# An antibody Fv on the arginine-flanked tryptophan of a NifQ family protein

## The site and the starting design

A tryptophan held between two arginines marks this site: a broad aromatic surface with positive charge on both sides. It belongs to a NifQ family protein from Alphaproteobacteria, and the binder is an antibody Fv. All structures and outcomes here are computed, not measured, and may be wrong.

Target, NifQ family protein: MQPPKPDPAPLGDLRADLGAILLHALAERAQGRGRLTDLLGLEGKSLARLGERWFPGLALPDLDAPLAAVPEDQAAITLMIRWRGGANSEESFWLAHILARRSMEARHLWEDLGLPDRPALGRLIAREFPRLAAANSRNMRWKRFFYRQICSETGATMCLSPNCEDCPEKTVCFAPEA

Starting Fv, heavy then light chain: VH: EVQLQQSGPVLVKPGASVKISCKASGYNFTFNMIHWVRQSNGKSLEWIGRIFPHDGKISYKHNFKDKASLTVDKSSSTAYMELHSLTSEDSAVYYCARDYLNYWGQGTTLTVSS VL: QAVVTQESALTTSPGETVTLTCRSSTGAIADPNLVNWVQEKPDHLFTGLIAGTKFRLPGVPARFSGSLIGDKAALTITGAQTEDEAIYFCALDTDDTTVFGGGTKLTVL

The two are predicted to dock like this:
């Protein structure tokens, strides 16, 4: 078995994270898993601005496609990250939407973002949302932390347990209907 | 049921300090900001500041940063606002409000009179 | 030194759609700005309706919606009810501080 390739040459931490996220979403798009806007939870104009600022010259697909309506949980996580994250930049706005959208997937959040490992997700959040990182004082896995924060705001209908701290089946509670 | 229960009305003389309490119940106090807002003479609302209980970080409106001091006691789920060097212009109803401004306390009437 | 401006008063009738607006003196209200909407009913009963510009808070009737229209934030009541007669404040969050508008008195006749 060949050893894994070394990491690419260092870029800015944010550019590297956005690049990994974008490449992963483009790969899912190529597999027919959805439009780029829907996979990232970003309107076409936001995605266009992200591309222009961080990846100039890259032609991104789906920029004129409407964004599909989002689940209540996705909207609640987006609001929570934006309101509590301690950042108010366009980049934090884009990342809040991306983090919320990728939290709707079934695997580990770092995997569904296309990041190389769990510590990479931790560094992204600590850097871009320092107040949110401070609030996760028990160092929970990030997707679990997000769902616990929104449980009281979306009510027990999004969780089968009346106590959000005791909700054992998050994937089942928040799975989209077939 | 989410409740924010504030301390009772206060009558003080100019120059005094007062500490208003806001006891929270029915939700996770640590993960929700508490805002402080005042309403003078039934007029518009003035935002004073907010505190994040999980790390104690505070944001003040500029004109209140020397007037107000915000604290929390996580063990009792209680937020406090101390108001300093009171004048008659500080007479108002003072409210605490949760995080998204979704739930509000009943208000604390402060009267500063010589 | 943002000043947040709202209509001082609006009148509507039951069943009508009415839109309240929120404007900033420092420029257009747009992403990533956050706007909250708060309702004041008689005897100083304050309740949040909308957070983060568009998110309808739990327990708030579906007739309330938040949006951005042009350079302004907007609260729309689709099919106003007599119990919607109240004062409505917008709160604009920028630079880790919040500025309230002057409030709109909505009359439902």
């Amino acid at each position: 078995m060949q050893p894994p390739k070394p990491d690419p040459a260092p870029l800015g931490d944010l550019r590297a994270d956005l690049g990994a996220i974008l490449l992963h979403a483009l790969a899912e798009r190529a597999q027919g898993r959805g439009r780029l806007t829907d996979l990232l939870g970003l309107e076409g104009k936001s995605l266009a601005r992200l591309g222009e600022r961080w990846f100039p010259g890259l032609a991104l697909p789906d920029l004129d496609a409407p964004l599909a309506a989002v689940p209540e949980d996705q909207a609640a996580i987006t609001l929570m990250i934006r309101w509590r994250g301690g950042a108010n930049s366009e980049e934090s706005f884009w990342l809040a939407h991306i983090l919320a959208r990728r939290s709707m997937e079934a695997r580990h959040l770092w995997e569904d973002l296309g990041l190389p490992d769990r510590p990479a997700l931790g560094r992204l959040i600590a850097r871009e949302f320092p107040r949110l990182a401070a609030a996760n004082s028990r160092n929970m896995r990030w997707k679990r932390f997000f769902y616990r924060q929104i449980c009281s705001e979306t009510g027990a209908t999004m969780c089968l347990s009346p106590n959000c701290e005791d909700c054992p089946e998050k994937t089942v509670c928040f799975a989209p209907e077939a | 049921e989410v409740q924010l229960q504030q301390s009772g009305p206060v009558l003080v003389k100019p120059g005094a300090s007062v500490k208003i309490s806001c006891k929270a119940s029915g939700y996770n106090f640590t993960f929700n900001m508490i805002h402080w807002v005042r309403q003078s003479n039934g007029k518009s609302l003035e935002w004073i500041g907010r505190i994040f209980p999980h790390d104690g970080k505070i944001s003040y409106k500029h004109n209140f940063k020397d007037k107000a001091s915000l604290t929390v006691d996580k063990s009792s789920s209680t937020a406090y606002m101390e108001l300093h060097s009171l004048t008659s212009e500080d007479s108002a109803v003072y409210y605490c409000a949760r995080d998204y401004l979704n739930y509000w306390g009943q208000g604390t009437t402060l009267t500063v009179s010589s | 030194q943002a000043v947040v401006t709202q209509e001082s008063a609006l009148t509507t009738s039951p069943g009508e759609t009415v839109t309240l607006t929120c404007r900033s003196s420092t420029g257009a209200i747009a992403d990533p700005n956050l706007v909250n909407w708060v309702q004041e009913k008689p005897d100083h009963l304050f309740t949040g309706l909308i957070a983060g510009t568009k998110f309808r808070l739990p327990g708030v009737p579906a007739r309330f919606s938040g949006s951005l229209i042009g350079d302004k934030a907007a609260l729309t009541i689709t099919g106003a009810q007599t119990e919607d007669e109240a004062i409505y404040f917008c709160a604009l969050d920028t630079d880790d501080t919040t500025v309230f508008g002057g409030g709109t008195k909505l009359t439902v006749l």

Binder residues carry the prefix H: or L: and are numbered sequentially along each chain; target residues carry no prefix. The tryptophan is W83, between R82 and R84. Nearby lie L79, F93, a further arginine, R131, and the acidic E153. In the starting model, the third heavy-chain loop covers W83, with H:Y100 against L79, W83 and E153, while H:D99 forms a salt bridge with R84. The light chain covers R82, F93 and the other side of W83.

## H:F31→Y, H:R98→I and L:L34→F

H:F31 lies against A135, F145 and Q149, and its backbone hydrogen-bonds to R84. H:R98 forms a salt bridge with E153, and L:L34 rests on R82 and W83. The triple variant is expected to hurt binding badly, and the incumbent stays. The model finds no settled placement for it, so no new contacts can be read. One plausible cost is H:R98→I, since isoleucine has no charge to offer E153, but the three mutations are not separated.

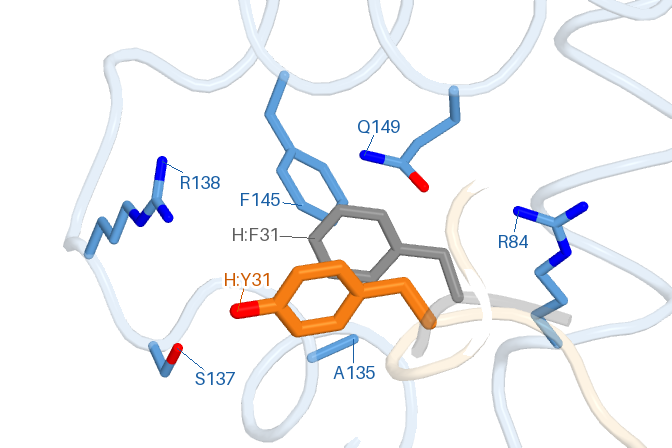
Old side chain in gray, new one in orange and target in blue: H:F31→Y, laid onto the earlier design's pose, near R84, A135 and F145. Here and below, any dashes link polar atoms that lie close in one sampled model; the text follows the consensus of the predictions, so the two can differ.

## H:N32→R, H:R50→N and L:D95→Q

H:N32 hydrogen-bonds to R84, H:R50 sits close to the like-charged R131, and L:D95 only grazes N88. This variant is computed to be strongly unfavorable, and the incumbent is kept. Its placement is again unresolved. H:N32→R probably sets one positive charge against another at R84, though its partners may share the blame.

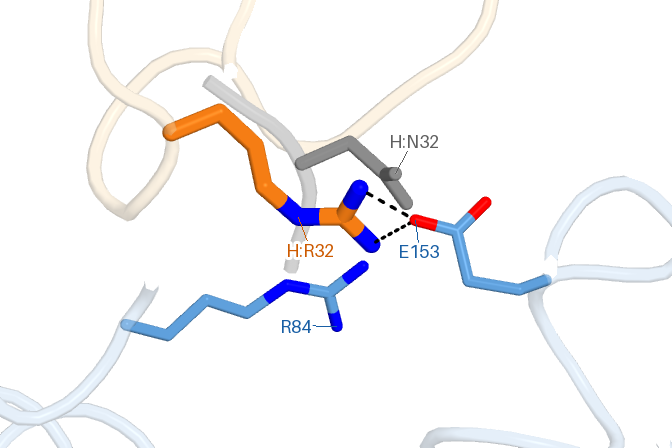
H:N32→R, with target residues R84 and E153.

## H:Y100→N

H:Y100, in the third heavy-chain loop, lies against L79, W83 and E153. Replacing it alone is predicted to make the design bind far worse, so the incumbent stands. No reliable interface emerges. Because this is a single mutation, the loss belongs to it: small, polar asparagine likely cannot replace the aromatic surface beside L79 and W83.

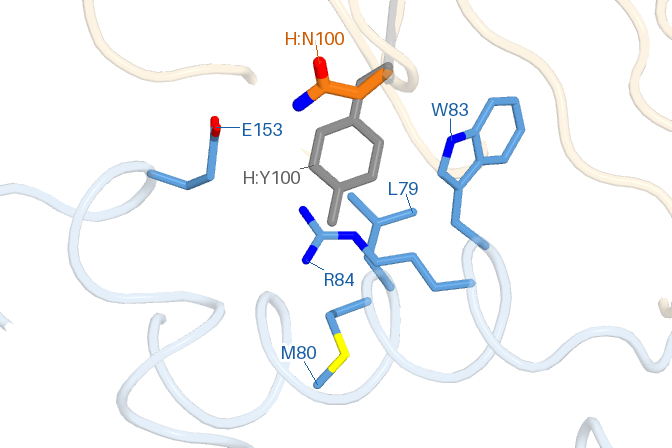
H:Y100→N, laid onto the earlier design's pose, with L79, W83 and E153.

## H:F31→E, H:D99→N and H:N102→V

H:F31 has the contacts described above. H:D99 pairs with R84 through a salt bridge and with W83 through a backbone hydrogen bond; H:N102 hydrogen-bonds to E153. The variant is predicted to be very harmful, and the incumbent remains. The model cannot place it with confidence. H:D99→N removes the negative charge facing R84, a likely but unisolated part of the loss.

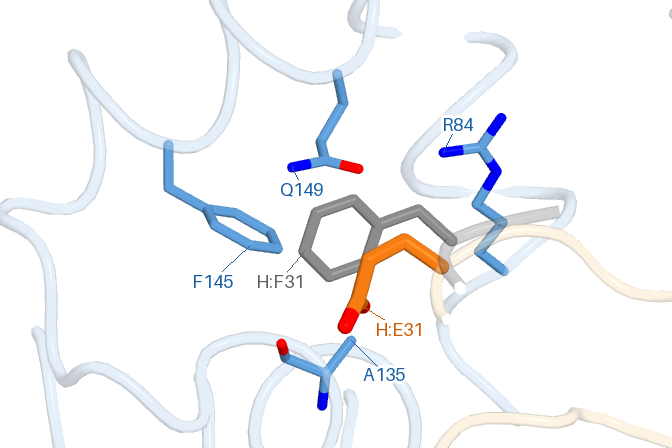
H:F31→E, laid onto the earlier design's pose, with R84, A135, F145 and Q149.

## H:N32→I and L:D93→H

H:N32 still hydrogen-bonds to R84, and L:D93 lies against W83. Together, these mutations are expected to help, and the variant becomes the incumbent. H:I32 now rests on R84 without the hydrogen bond, and L:H93 keeps the contact with W83. The backbone hydrogen bonds of H:F31 to R84 and L:N33 to R82 disappear, so the gain does not come from more hydrogen bonds. An aromatic histidine may suit W83 better than a charged aspartate, but the pair is untested separately.

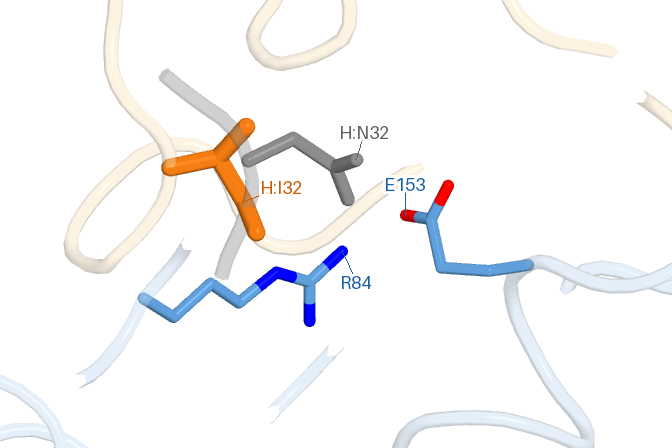
H:N32→I, with target residues R84 and E153.

## H:F52→Y

H:F52, in the second heavy-chain loop, lies against R131. Its replacement by tyrosine is predicted to be harmless, with no real change, and the incumbent is retained. H:Y52 keeps the same contact, presumably because the aromatic ring is preserved and the added hydroxyl finds no partner here.

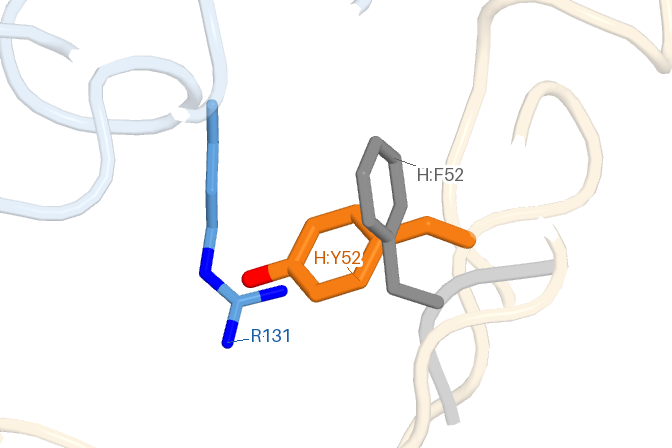
H:F52→Y, with target residue R131.

## H:M33→W

In the incumbent, H:M33 has no lasting contact with the target. The single mutation to tryptophan is more likely to bind, by the model, and is carried forward. The H:W33 side chain hydrogen-bonds to the backbone of R84 and lies against R84 and R131. H:D55 also gains a salt bridge with R131. The larger aromatic side chain probably helps by covering surface that methionine leaves open.

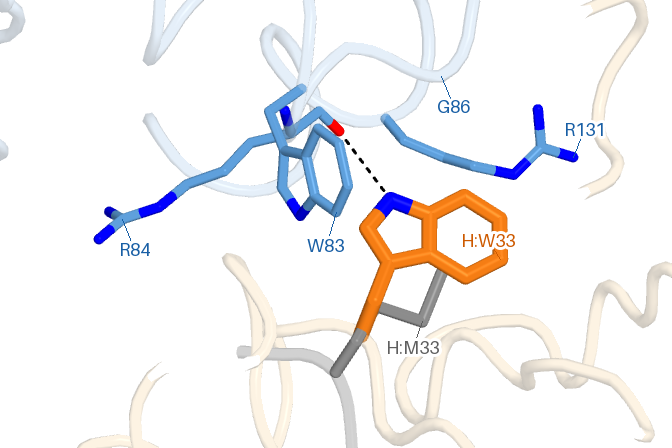
H:M33→W, with target residues W83, R84, G86 and R131.

## H:D99→L and H:Y100→F

H:D99 holds R84 by a salt bridge and W83 by a backbone hydrogen bond, though it also sits near the like-charged E153. H:Y100 rests on L79 and W83. The double variant is computed to be highly unfavorable, and the incumbent holds. H:L99 touches only W83, while H:F100 keeps L79 and W83 and adds E153. Since the aromatic contacts survive, the lost charge pairing at H:D99 is the likelier cause, though not a proven one.

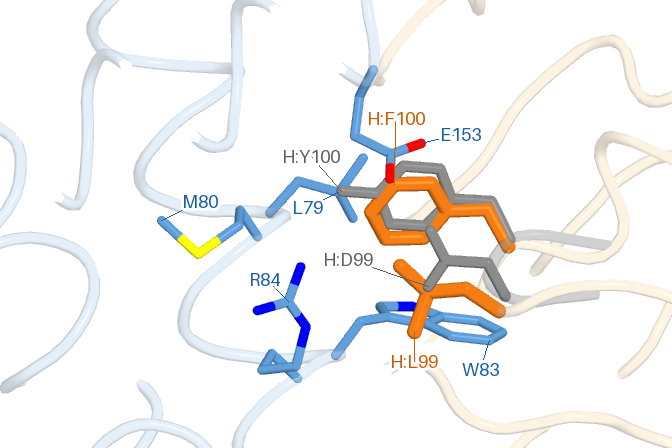
H:D99→L and H:Y100→F, with L79, W83, R84 and E153.

## H:D55→E, H:L101→E and H:N102→V

H:D55 forms a salt bridge with R131, H:L101 has no steady target contact, and H:N102 makes only marginal contact with E153. This combination is much less likely to bind, by the model, and the incumbent stays. No dependable pose is available. H:D55→E preserves the negative charge, so loss of charge there cannot explain the result; the contacts do not reveal which mutation does the damage.

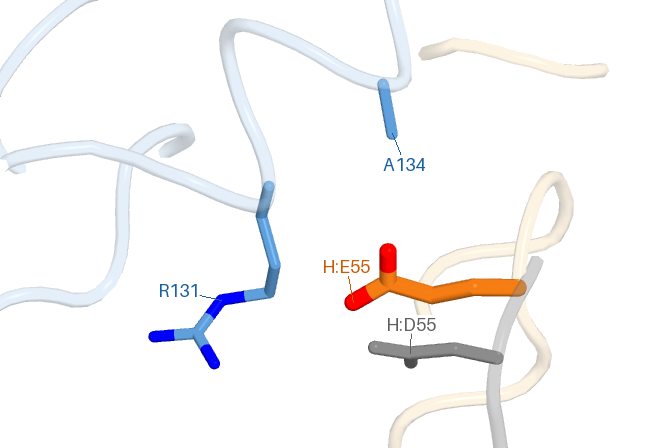
H:D55→E, with target residues R131 and A134.

## H:I32→Y and H:F52→Y

H:I32 lies against R84, and H:F52 against R131. The pair is predicted to bind worse, leaving the incumbent in place. Both tyrosines keep those contacts, and H:W33 adds a hydrogen bond to the backbone of W83. On the light chain, however, L:A51 loses L79 and L:F55 loses A75. Those losses may contribute, but the local contacts do not explain the drop.

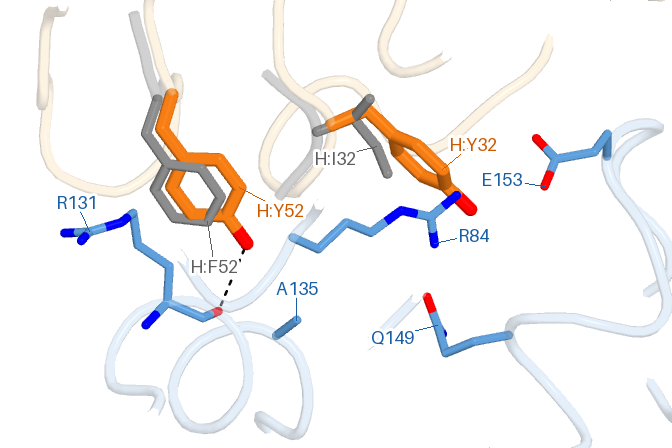
H:I32→Y and H:F52→Y, with target residues R84 and R131.

## H:D55→R, L:P32→D and L:F55→L

H:D55 pairs with R131. L:P32 rests on F93 and makes a backbone hydrogen bond to R82; L:F55 covers A75, A76, L79 and M158. The triple variant is expected to hurt, and the incumbent persists. H:R55 has no steady contact, L:D32 keeps both of its predecessor's contacts, and L:L55 retains only A76 and L79. Replacing a negative charge with a positive one near R131 is a reasonable suspect, alongside the smaller side chain at L:55.

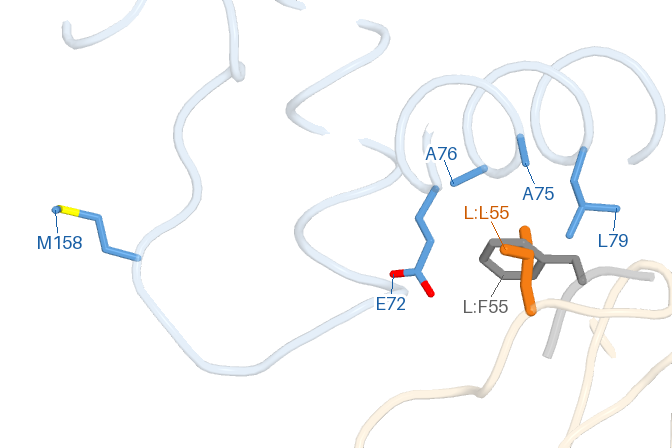
L:F55→L, with target residues A75, A76, L79 and M158.

## H:F52→Y, L:A30→T and L:P32→M

H:F52 lies against R131, L:A30 has no steady contact, and L:P32 touches F93 and R82 as before. Together, the mutations are computed to be favorable, and this variant becomes the incumbent. The H:Y52 side chain now hydrogen-bonds to the backbone of R131. L:M32 keeps its earlier contacts and adds E90, L:T30 remains without contact, and L:D31 gains a backbone hydrogen bond to R82. Methionine's longer side chain may explain the wider coverage, but the gain cannot be assigned to one mutation.

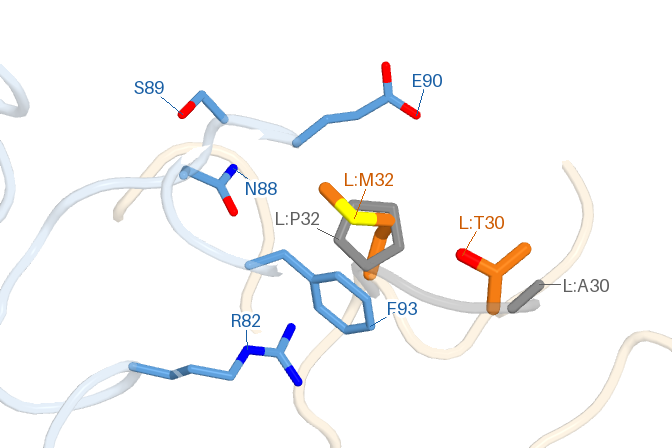
L:A30→T and L:P32→M, with target residues R82, E90 and F93.

## H:R98→K, H:Y100→P and L:P58→I

H:R98 forms a salt bridge with E153 despite the nearby R84, H:Y100 covers L79 and W83, and L:P58 rests on T154. This variant is predicted to be harmful, and the incumbent is unchanged. H:K98 has no steady contact, H:P100 keeps only W83, and L:I58 still meets T154. H:D99 also loses its salt bridge with R84. Proline's smaller, non-aromatic surface probably weakens the contact around W83, although the mutations remain entangled.

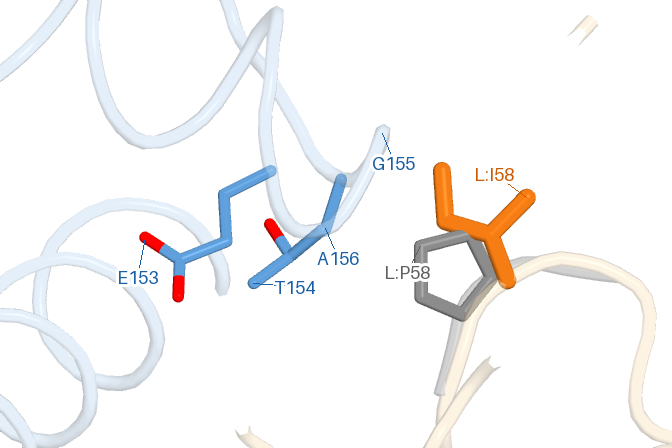
L:P58→I, with target residues E153 and T154.

## L:L34→V, L:N36→E and L:D96→Y

L:L34 covers R82 and W83, L:N36 lies against W83, and L:D96 has no steady contact. The variant is predicted to bind far worse, and the incumbent remains. The whole pose shifts: L:V34 loses R82, L:E36 stays on W83, and L:Y96 reaches G86, including a side-chain hydrogen bond to its backbone. The shorter valine may cover too little, but the shift prevents a clean assignment.

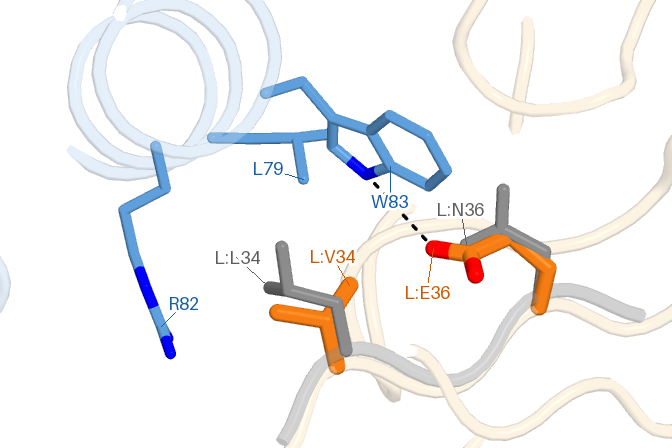
L:L34→V and L:N36→E, with target residues L79, R82 and W83.

## H:Y103→F

H:Y103 sits at the edge of the interface, with only slight contact to E153. Its mutation to phenylalanine is predicted to be neutral, so the incumbent is kept. H:F103 has no steady contact; removing the hydroxyl probably matters little where there is so little contact to lose.

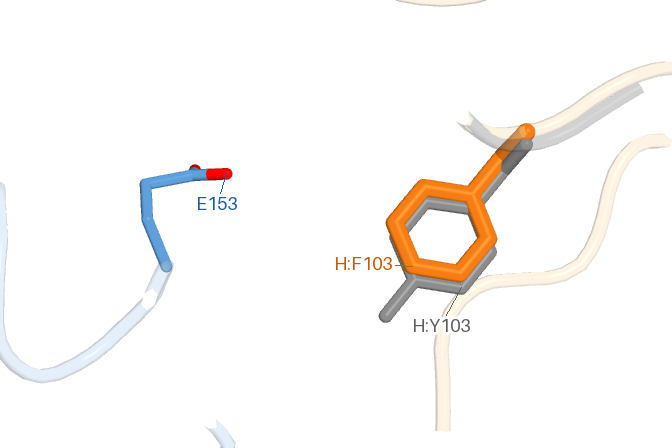
H:Y103→F, with target residue E153.

## The final design

The overall best is the variant that introduced H:Y52, L:T30 and L:M32, which also carries H:I32, H:W33 and L:H93. It is predicted to bind far better than the starting design.

Final Fv, heavy then light chain: VH: EVQLQQSGPVLVKPGASVKISCKASGYNFTFIWIHWVRQSNGKSLEWIGRIYPHDGKISYKHNFKDKASLTVDKSSSTAYMELHSLTSEDSAVYYCARDYLNYWGQGTTLTVSS VL: QAVVTQESALTTSPGETVTLTCRSSTGAITDMNLVNWVQEKPDHLFTGLIAGTKFRLPGVPARFSGSLIGDKAALTITGAQTEDEAIYFCALHTDDTTVFGGGTKLTVL

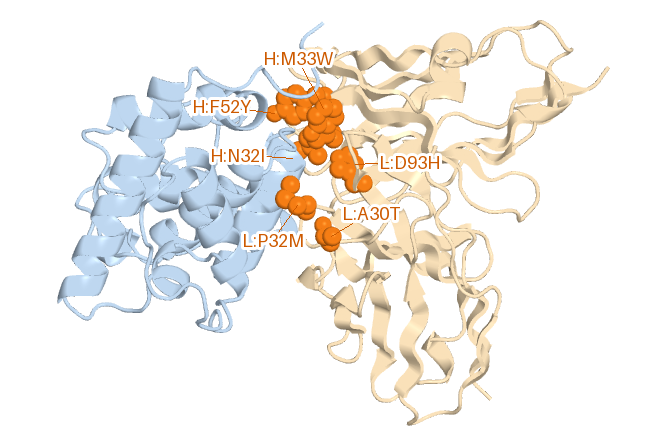
The whole final complex, with the target in pale blue, the binder in pale orange and the side chains that differ from the start as orange spheres.

## What this target wants from a binder

The predictions favor an aromatic side chain at H:100, over L79 and W83. Asparagine alone is very costly there, and proline appears in a losing combination. They also favor a negative charge at H:99 facing R84: both neutral replacements fall in strongly losing variants, though never alone.

Around R84 and R131, tryptophan at H:33 has the clearest support, as a single mutation. Isoleucine at H:32 belongs to a winning pair, whereas arginine and tyrosine there appear in losing combinations. At H:52 either aromatic is acceptable; tyrosine is neutral alone and its value depends on its companions. Aspartate at H:55 suits R131, but the losing glutamate combination warns that charge alone may not suffice.

On the light chain, the modelled interface relies on leucine at L:34 and phenylalanine at L:55 for nonpolar cover, with methionine at L:32 and histidine at L:93 supported only within winning combinations. The predictions advise against adding positive charge beside the arginines, stripping the acidic partner from R84, or shrinking the side chains that cover W83.